The target is the bacterial large ribosomal subunit protein bL21.

Target sequence: MFAVIQTGGKQYKVASGDVIRVEKLAGEAGAEVVLDQVLMVGDKIGVPVVAGASVKATVVAQARGEKIIVFKKRRRQNSRRKNGHRQDLTILRITDISAG

Starting binder sequence: SFDQLSGREKRLFIRVMRIIRRIIRTLRRIIRRYMNGRISGRQARRALRRLLRRIYRTYNPEELQGVQPLINLIQTLIMVLN

Modelled complex:
């Protein structure tokens, strides 16, 4: 059985035991997170969410995403060099999927 | 709330709810066949694309706005099923 959840404006297909990287959520490693924006679970379809459904996860880590580097050139001091921006990410382990 | 809607808004809401139920019936059938292994992820994505094309072909802009959450879910499933 799988669910589709929404968090941080993005959607994820999840099953129990999965590890996913999502937009930053609060919590230290080991904290429980409850994700209640469940768009579907099994054959239950949300409009927009499945009422009473939830996905529980444990925070594995808080991490930074891979940098996207806007171009730099090896140049004189007058070169402009821009660091890429980073996405702060939360790594979650899915522990329970409840259809409600 | 529904009680605060105009008569026209109430009729649109009822119509949209009927459309939602129809779409959900088809969507459930596709998902059950995928989960039961009767179709592959590729076959499920193809069926979902056909459903999406039918929705856009069949319904007017107000109806489409009312079912946008289902449209978004169908698009998500096309991206994530494999």
């Amino acid at each position: 059985m799988f669910a589709v959840i929404q968090t941080g404006g993005k959607q994820y297909k999840v099953a129990s035991g999965d590890v996913i990287r999502v937009e930053k959520l609060a919590g230290e490693a080991g904290a429980e997170v409850v994700l209640d924006q469940v768009l579907m679970v099994g054959d239950k379809i949300g409009v927009p969410v499945v009422a009473g459904a939830s996905v529980k996860a444990t925070v594995v880590a808080q991490a930074r995403g891979e940098k996207i580097i806007v171009f730099k050139k090896r140049r004189r001091q007058n070169s402009r060099r821009k660091n890429g921006h980073r996405q702060d990410l939360t790594i979650l382990r899915i522990t329970d999927i409840s259809a409600g | 709330s529904f009680d605060q809607l105009s008569g026209r808004e109430k009729r649109l809401f009822i119509r949209v709810m009927r459309i939602i139920r129809r779409i959900i019936r088809t969507l459930r059938r596709i998902i059950r066949r995928y989960m039961n292994g009767r179709i592959s992820g590729r076959q499920a994505r193809r069926a979902l694309r056909r459903l999406l094309r039918r929705i856009y072909r069949t319904y007017n802009p107000e109806e489409l706005q009312g079912v946008q959450p289902l449209i978004n879910l169908i698009q998500t499933l096309i991206m994530v099923l494999n």

All structures and binding outcomes described here are computed predictions, not measurements.

What happens when the starting binder, our first baseline, takes p.Ile24Val and p.Met35Phe in helix 1?

Prediction: a large loss, so the baseline stays. Val24 still lies against target Ile45, and Phe35 meets target Phe2 and Gly42 as methionine did. Farther away, binder Pro69 leaves target Pro48 and binder Leu81 leaves target Lys13. The rigid ring or the shorter valine may shift how the binder sits.

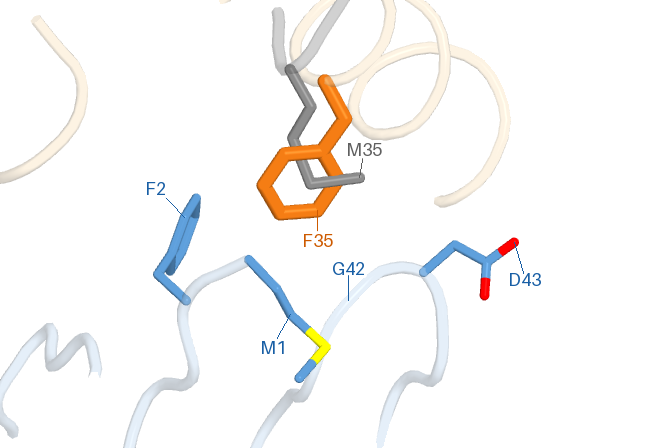
The p.Met35Phe substitution near target Phe2, Gly42 and Asp43, with the old side chain gray, the new one orange and target residues blue. Only one of the repeated predictions is pictured each time, with dashes for its possible hydrogen bonds; the discussion ignores those that don't recur across predictions.

How does the binder respond to p.Leu27Val and p.Arg32Tyr in helix 1, with p.Leu70Pro in helix 3?

Prediction: the loss is large, and no reliable bound arrangement emerges. In the baseline, Leu27 rests on target Ile45, Arg32 forms a salt bridge with target Asp43, and Leu70 only grazes the target. Valine shortens the reach, tyrosine removes the charge and proline tends to disrupt helices, so any of them could contribute.

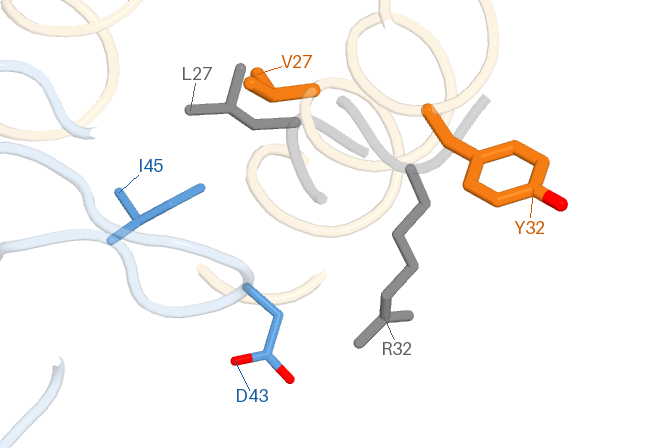
The p.Leu27Val and p.Arg32Tyr substitutions beside target Asp43 and Ile45.

Suppose helix 3 takes p.Leu70Met, p.Leu73Met and p.Val80Gln. What follows?

Prediction: another large loss, with the binder's placement uncertain. Baseline Leu73 sits among target Val4, Met40 and Ile45, while Val80 leans on target Lys13. Methionine is nonpolar but more flexible than leucine, and glutamine is polar, so this packing may suffer.

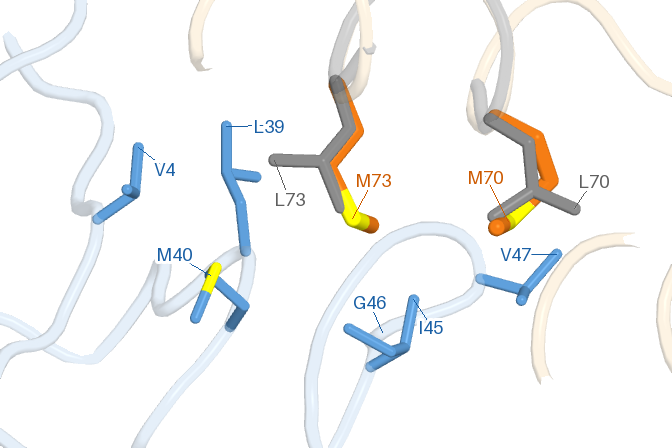
The p.Leu73Met and p.Leu70Met substitutions, overlaid on the earlier pose, near target Val4, Met40 and Ile45.

What about p.Ile20Val in helix 1 together with p.Leu70Phe?

Prediction: essentially no change, and neither is kept. The shorter Val20 gives up steady contact with target Val47, while Phe70 settles against target Ile45 and Val47, which leucine only brushed. One effect may offset the other.

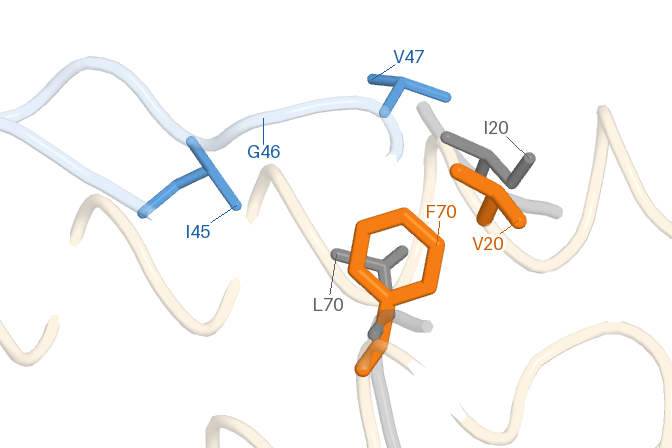
The p.Leu70Phe and p.Ile20Val substitutions around target Ile45, Gly46 and Val47.

Where does p.Ile20Val lead when paired with p.Tyr34Arg and p.Leu73Pro?

Prediction: to a large loss, without a dependable pose. Val20 appears in the previous, neutral variant, so suspicion leans toward the others. Arginine replaces a helix 1 ring that lies against target Phe2, and proline both removes Leu73's nonpolar reach and probably distorts helix 3.

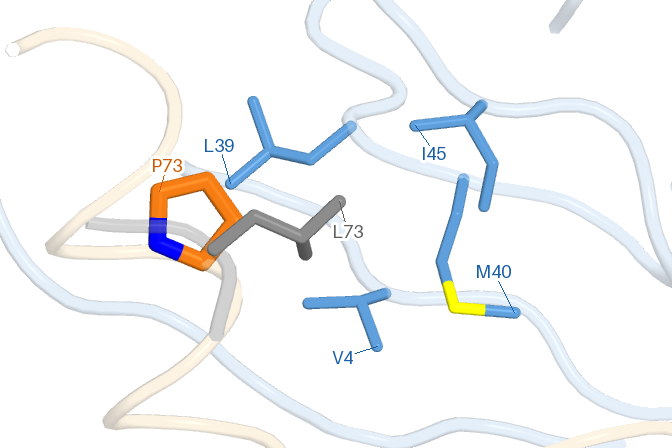
The p.Leu73Pro substitution, overlaid on the earlier pose, near target Val4, Met40 and Ile45.

What do p.Arg28Glu and p.Arg32Leu in helix 1 do alongside p.Leu77Asn in helix 3?

Prediction: they bring a large loss and no trustworthy pose. In the baseline, Arg28 hydrogen-bonds to the backbone of target Asp43, and Arg32 pairs with its charge. The variant removes both arginines and puts a negative charge nearby. It also swaps the leucine covering target Met40 for a polar amide.

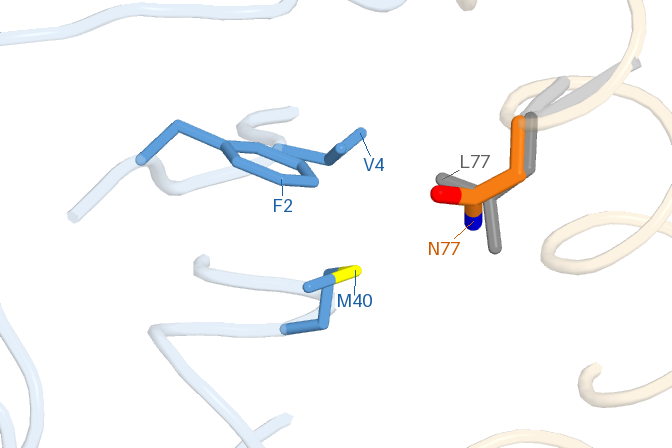
The p.Leu77Asn substitution, overlaid on the earlier pose, near target Phe2, Val4 and Met40.

And if p.Leu77Asn comes with p.Leu73Phe instead?

Prediction: again a large loss, with no clear placement. The arginines are intact, so changes in helix 3 are enough. Both original leucines touch target Met40. A ring at 73 may crowd that nonpolar patch, or asparagine at 77 may suit it poorly.

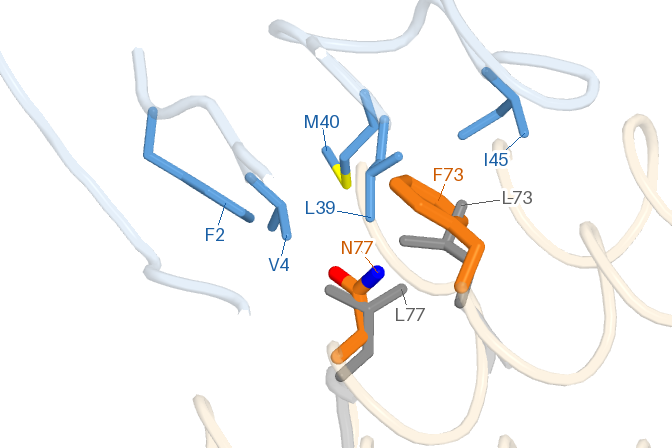
The p.Leu73Phe and p.Leu77Asn substitutions, overlaid on the earlier pose, around target Val4, Met40 and Ile45.

How does helix 1 fare with p.Leu27Phe and p.Met35Leu?

Prediction: a gain, and this variant becomes the baseline. Phe27 keeps the contact with target Ile45, and Leu35 those with target Phe2 and Gly42. Binder Arg28 now also lies against target Ile45 and binder Ile31 against target Met40, although Pro69 leaves target Pro48. Helix 1 may be seated more closely, but neither substitution can claim the credit alone.

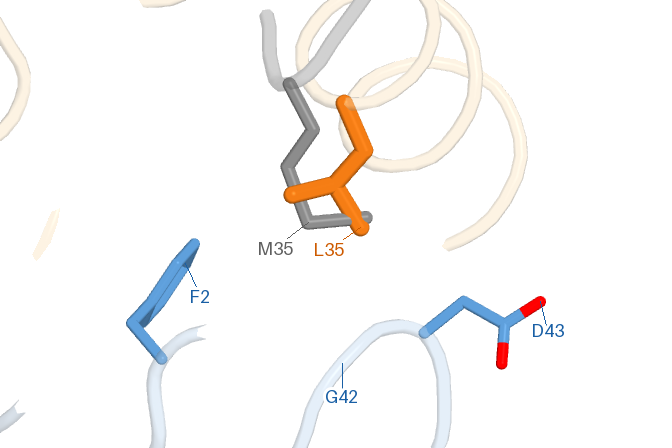
The p.Met35Leu substitution beside target Phe2, Gly42 and Asp43.

What comes of p.Gln4Asn in the binder's opening loop, p.Phe27Leu, and p.Val67Ile in helix 3?

Prediction: a large loss, so Phe27 stays for now. Leu27 still meets target Ile45, and binder positions 4 and 67 make no steady contact before or after. Elsewhere, Arg28 loses a salt bridge to target Asp43, Leu73 its contact with target Leu39, and Thr76 a hydrogen bond to target Gln11. How the substitutions cause this is unclear.

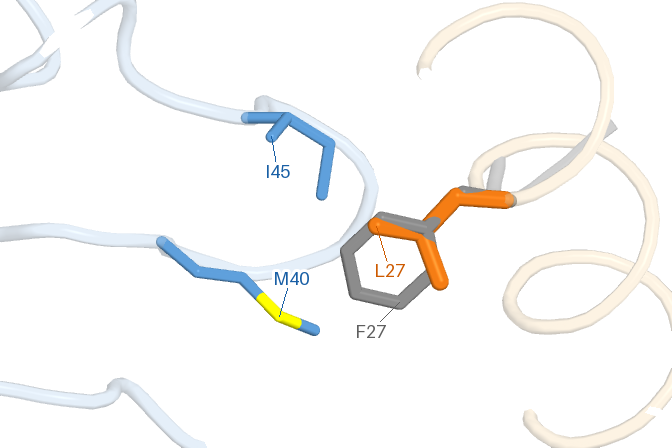
The p.Phe27Leu substitution near target Met40 and Ile45.

What if p.Phe27Leu is joined by p.Phe13Met in helix 1 and p.Pro69Phe in helix 3?

Prediction: a gain, and all three enter the baseline. Phe69 lies against target Val47 and Pro48, where proline had no steady contact. Leu27 stays on target Ile45, and binder position 13 remains out of steady contact. The Leu39 and Gln11 contacts vanish here too, so they appear dispensable. The new ring on a nonpolar loop is a plausible source of the gain, though it is not tested alone.

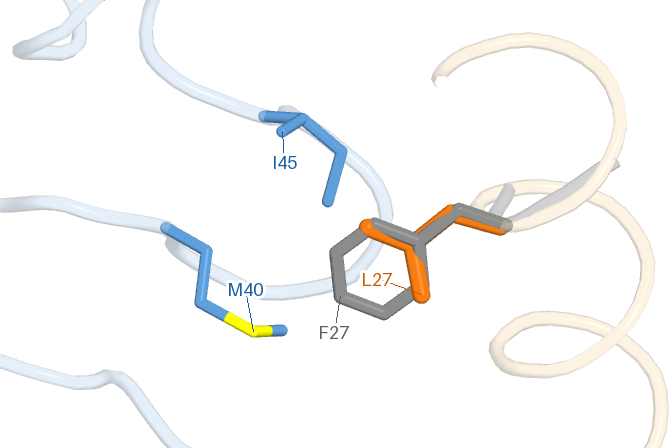
The p.Phe27Leu substitution alongside target Met40 and Ile45.

What is the effect of p.Phe2Trp in the binder's opening loop?

Prediction: no appreciable change, and it is not kept. Neither ring touches the target steadily, so the extra aromatic surface presumably has nothing to cover.

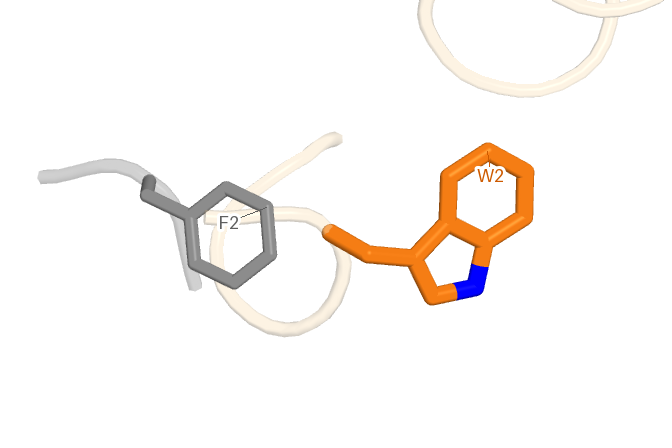
The p.Phe2Trp substitution, with the old binder overlaid on the new pose and no target residue close enough to draw.

How do p.Phe69Val and p.Leu70Arg play out in helix 3?

Prediction: as a large loss, leaving the baseline in place. Val69 touches target Leu39 instead of Val47 and Pro48, and the formerly marginal position 70 now reaches Pro48. Binder Leu35 picks up target Asp43, but Ile20 leaves target Val47, Tyr34 leaves target Phe2, and Arg28 loses its backbone hydrogen bond. Shrinking the ring and adding a charge by this nonpolar loop seem to displace the binder.

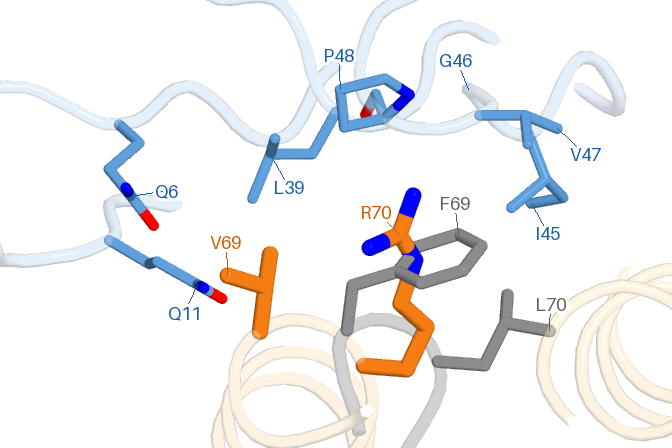
The p.Phe69Val and p.Leu70Arg substitutions near target Leu39, Val47 and Pro48.

Consider p.Arg28Leu and p.Ile31Val, with p.Leu81Met in the binder's closing loop. What results?

Prediction: the variant shows a large loss. Leu28 touches target Asp43 and Ile45, but its side chain cannot hydrogen-bond as arginine's did. Val31 stays on target Met40. Met81 only skims target Phe2, whereas leucine rested on both Phe2 and Lys13. A new contact from binder Leu73 to target Ile45 apparently cannot compensate.

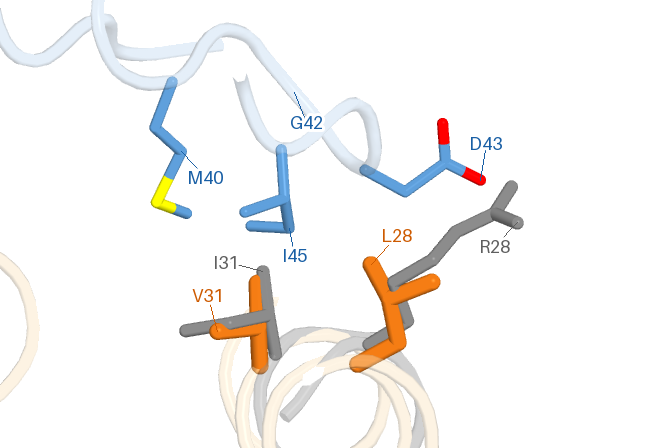
The p.Arg28Leu and p.Ile31Val substitutions near target Met40, Asp43 and Ile45.

What does p.Thr76Phe do in helix 3?

Prediction: it gives a gain and joins the baseline. Threonine hardly reaches target Val4 and Gln11, while phenylalanine spreads across Val4, Gln11, Tyr12 and Lys13. This single substitution earns the credit. Its ring probably covers strand surface that was left open, including the carbon-rich stems of glutamine and lysine.

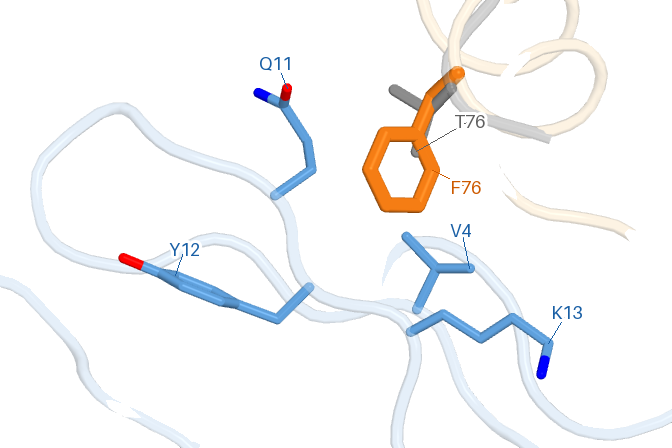
The p.Thr76Phe substitution against target Val4, Gln11, Tyr12 and Lys13.

How about p.Leu35Glu combined with p.Leu70His?

Prediction: a large loss, and both are dropped. Glu35 gives up target Gly42 but still touches target Phe2 and hydrogen-bonds to its backbone. His70 bonds to the backbone of target Gly46 and touches Val47. Meanwhile, binder Phe69 moves from target Val47 to Leu39, and Arg28 loses its salt bridge with Asp43. New hydrogen bonds need not help, perhaps because they come with a shifted fit.

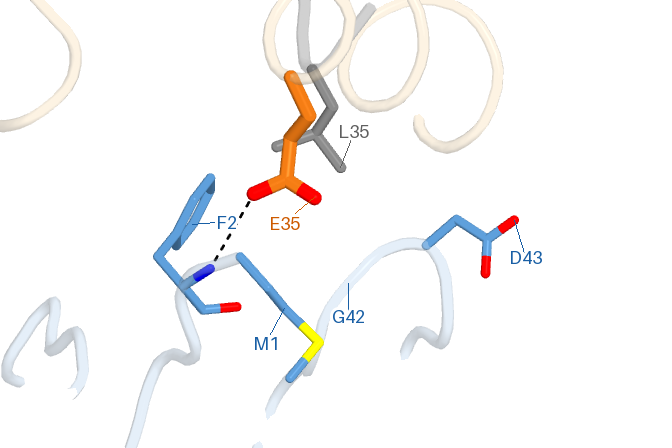
The p.Leu35Glu substitution near target Phe2, Gly42 and Asp43.

What should we expect from p.Arg28Lys, p.Tyr34Ser and p.Leu70Asp?

Prediction: the loss is large, and the binder finds no convincing pose. Lysine keeps the charge but may not reproduce Arg28's hydrogen bond and salt bridge with target Asp43. Serine removes the ring against target Phe2, and aspartate puts a charge near target Ile45. Their effects cannot be separated.

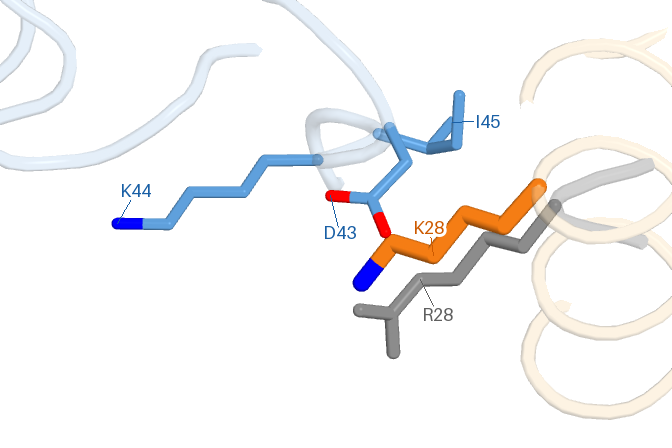
The p.Arg28Lys substitution, overlaid on the earlier pose, near target Asp43, Lys44 and Ile45.

What does p.Arg32Met do on its own?

Prediction: it makes little difference and is not adopted. Methionine still lies against target Asp43 but forms no salt bridge. That charge pairing seems optional, possibly because Arg28 engages the same aspartate in the baseline.

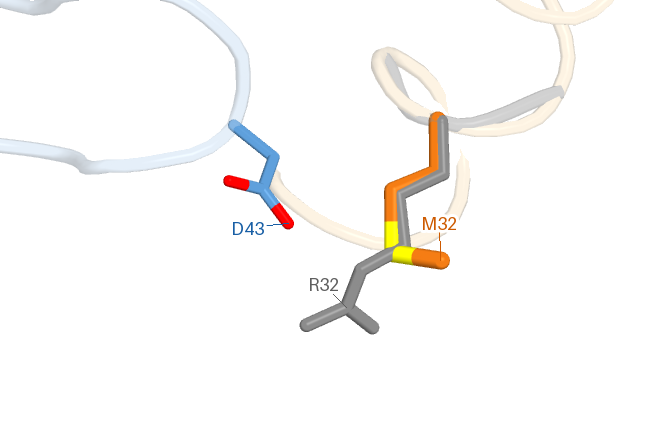
The p.Arg32Met substitution beside target Asp43.

And p.Leu35Glu on its own?

Prediction: about level with the baseline, which stands. Glutamate again stays on target Phe2 and trades the Gly42 contact for a hydrogen bond to the Phe2 backbone. Since it is tolerated alone, the earlier paired loss points to His70, by itself or in combination with Glu35.

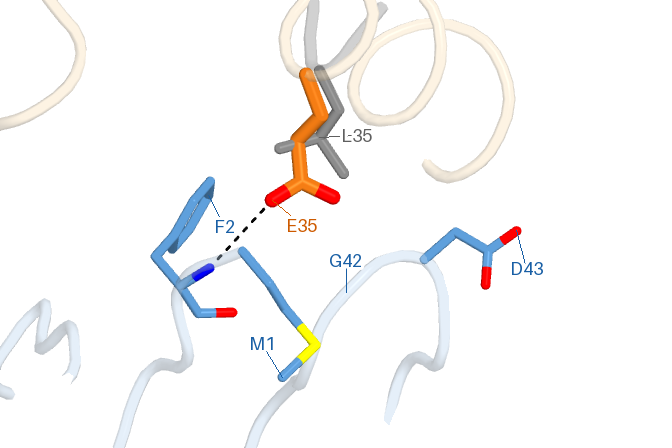
The p.Leu35Glu substitution next to target Phe2, Gly42 and Asp43.

The best design is the baseline carrying p.Phe13Met, p.Met35Leu, p.Pro69Phe and p.Thr76Phe, with position 27 back at leucine. It shows a large predicted gain over the start and a confidently modelled interface.

Final binder sequence: SFDQLSGREKRLMIRVMRIIRRIIRTLRRIIRRYLNGRISGRQARRALRRLLRRIYRTYNPEELQGVQFLINLIQFLIMVLN

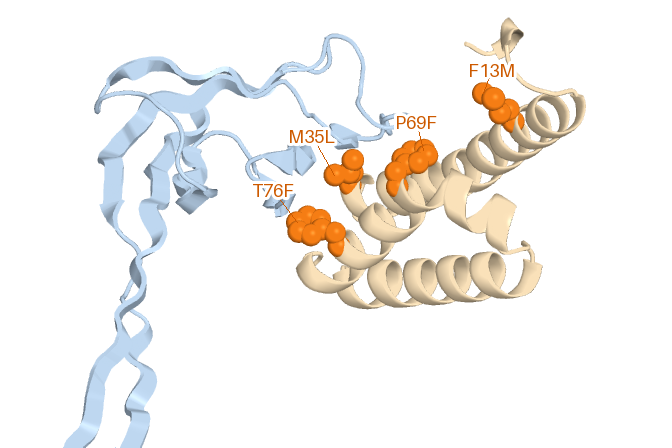
The whole final complex, with the target pale blue, the binder pale orange and side chains that differ from the start as orange spheres.

What, then, does bL21 want from a binder? The predictions favor broad nonpolar packing from helices 1 and 3. In helix 1, binder Ile20 covers target Val47, Ile24 and Leu27 cover Ile45, Ile31 covers Met40, and Tyr34 and Leu35 cover Phe2. In helix 3, they favor an aromatic ring at 76 across the target's strands, the best isolated evidence, and probably another at 69 against target Val47 and Pro48. Leucines at 73 and 77 suit target Met40, while binder Val80 and Leu81 lie against target Lys13.

The polar anchor appears to be binder Arg28 on target Asp43. Position 32 can give up its charge for methionine, and position 35 accepts glutamate. The predictions argue against proline within helix 3, polar or charged residues at 70 and 77, and replacing Arg28, Tyr34 or Leu73, although each of these warnings comes from variants with more than one substitution.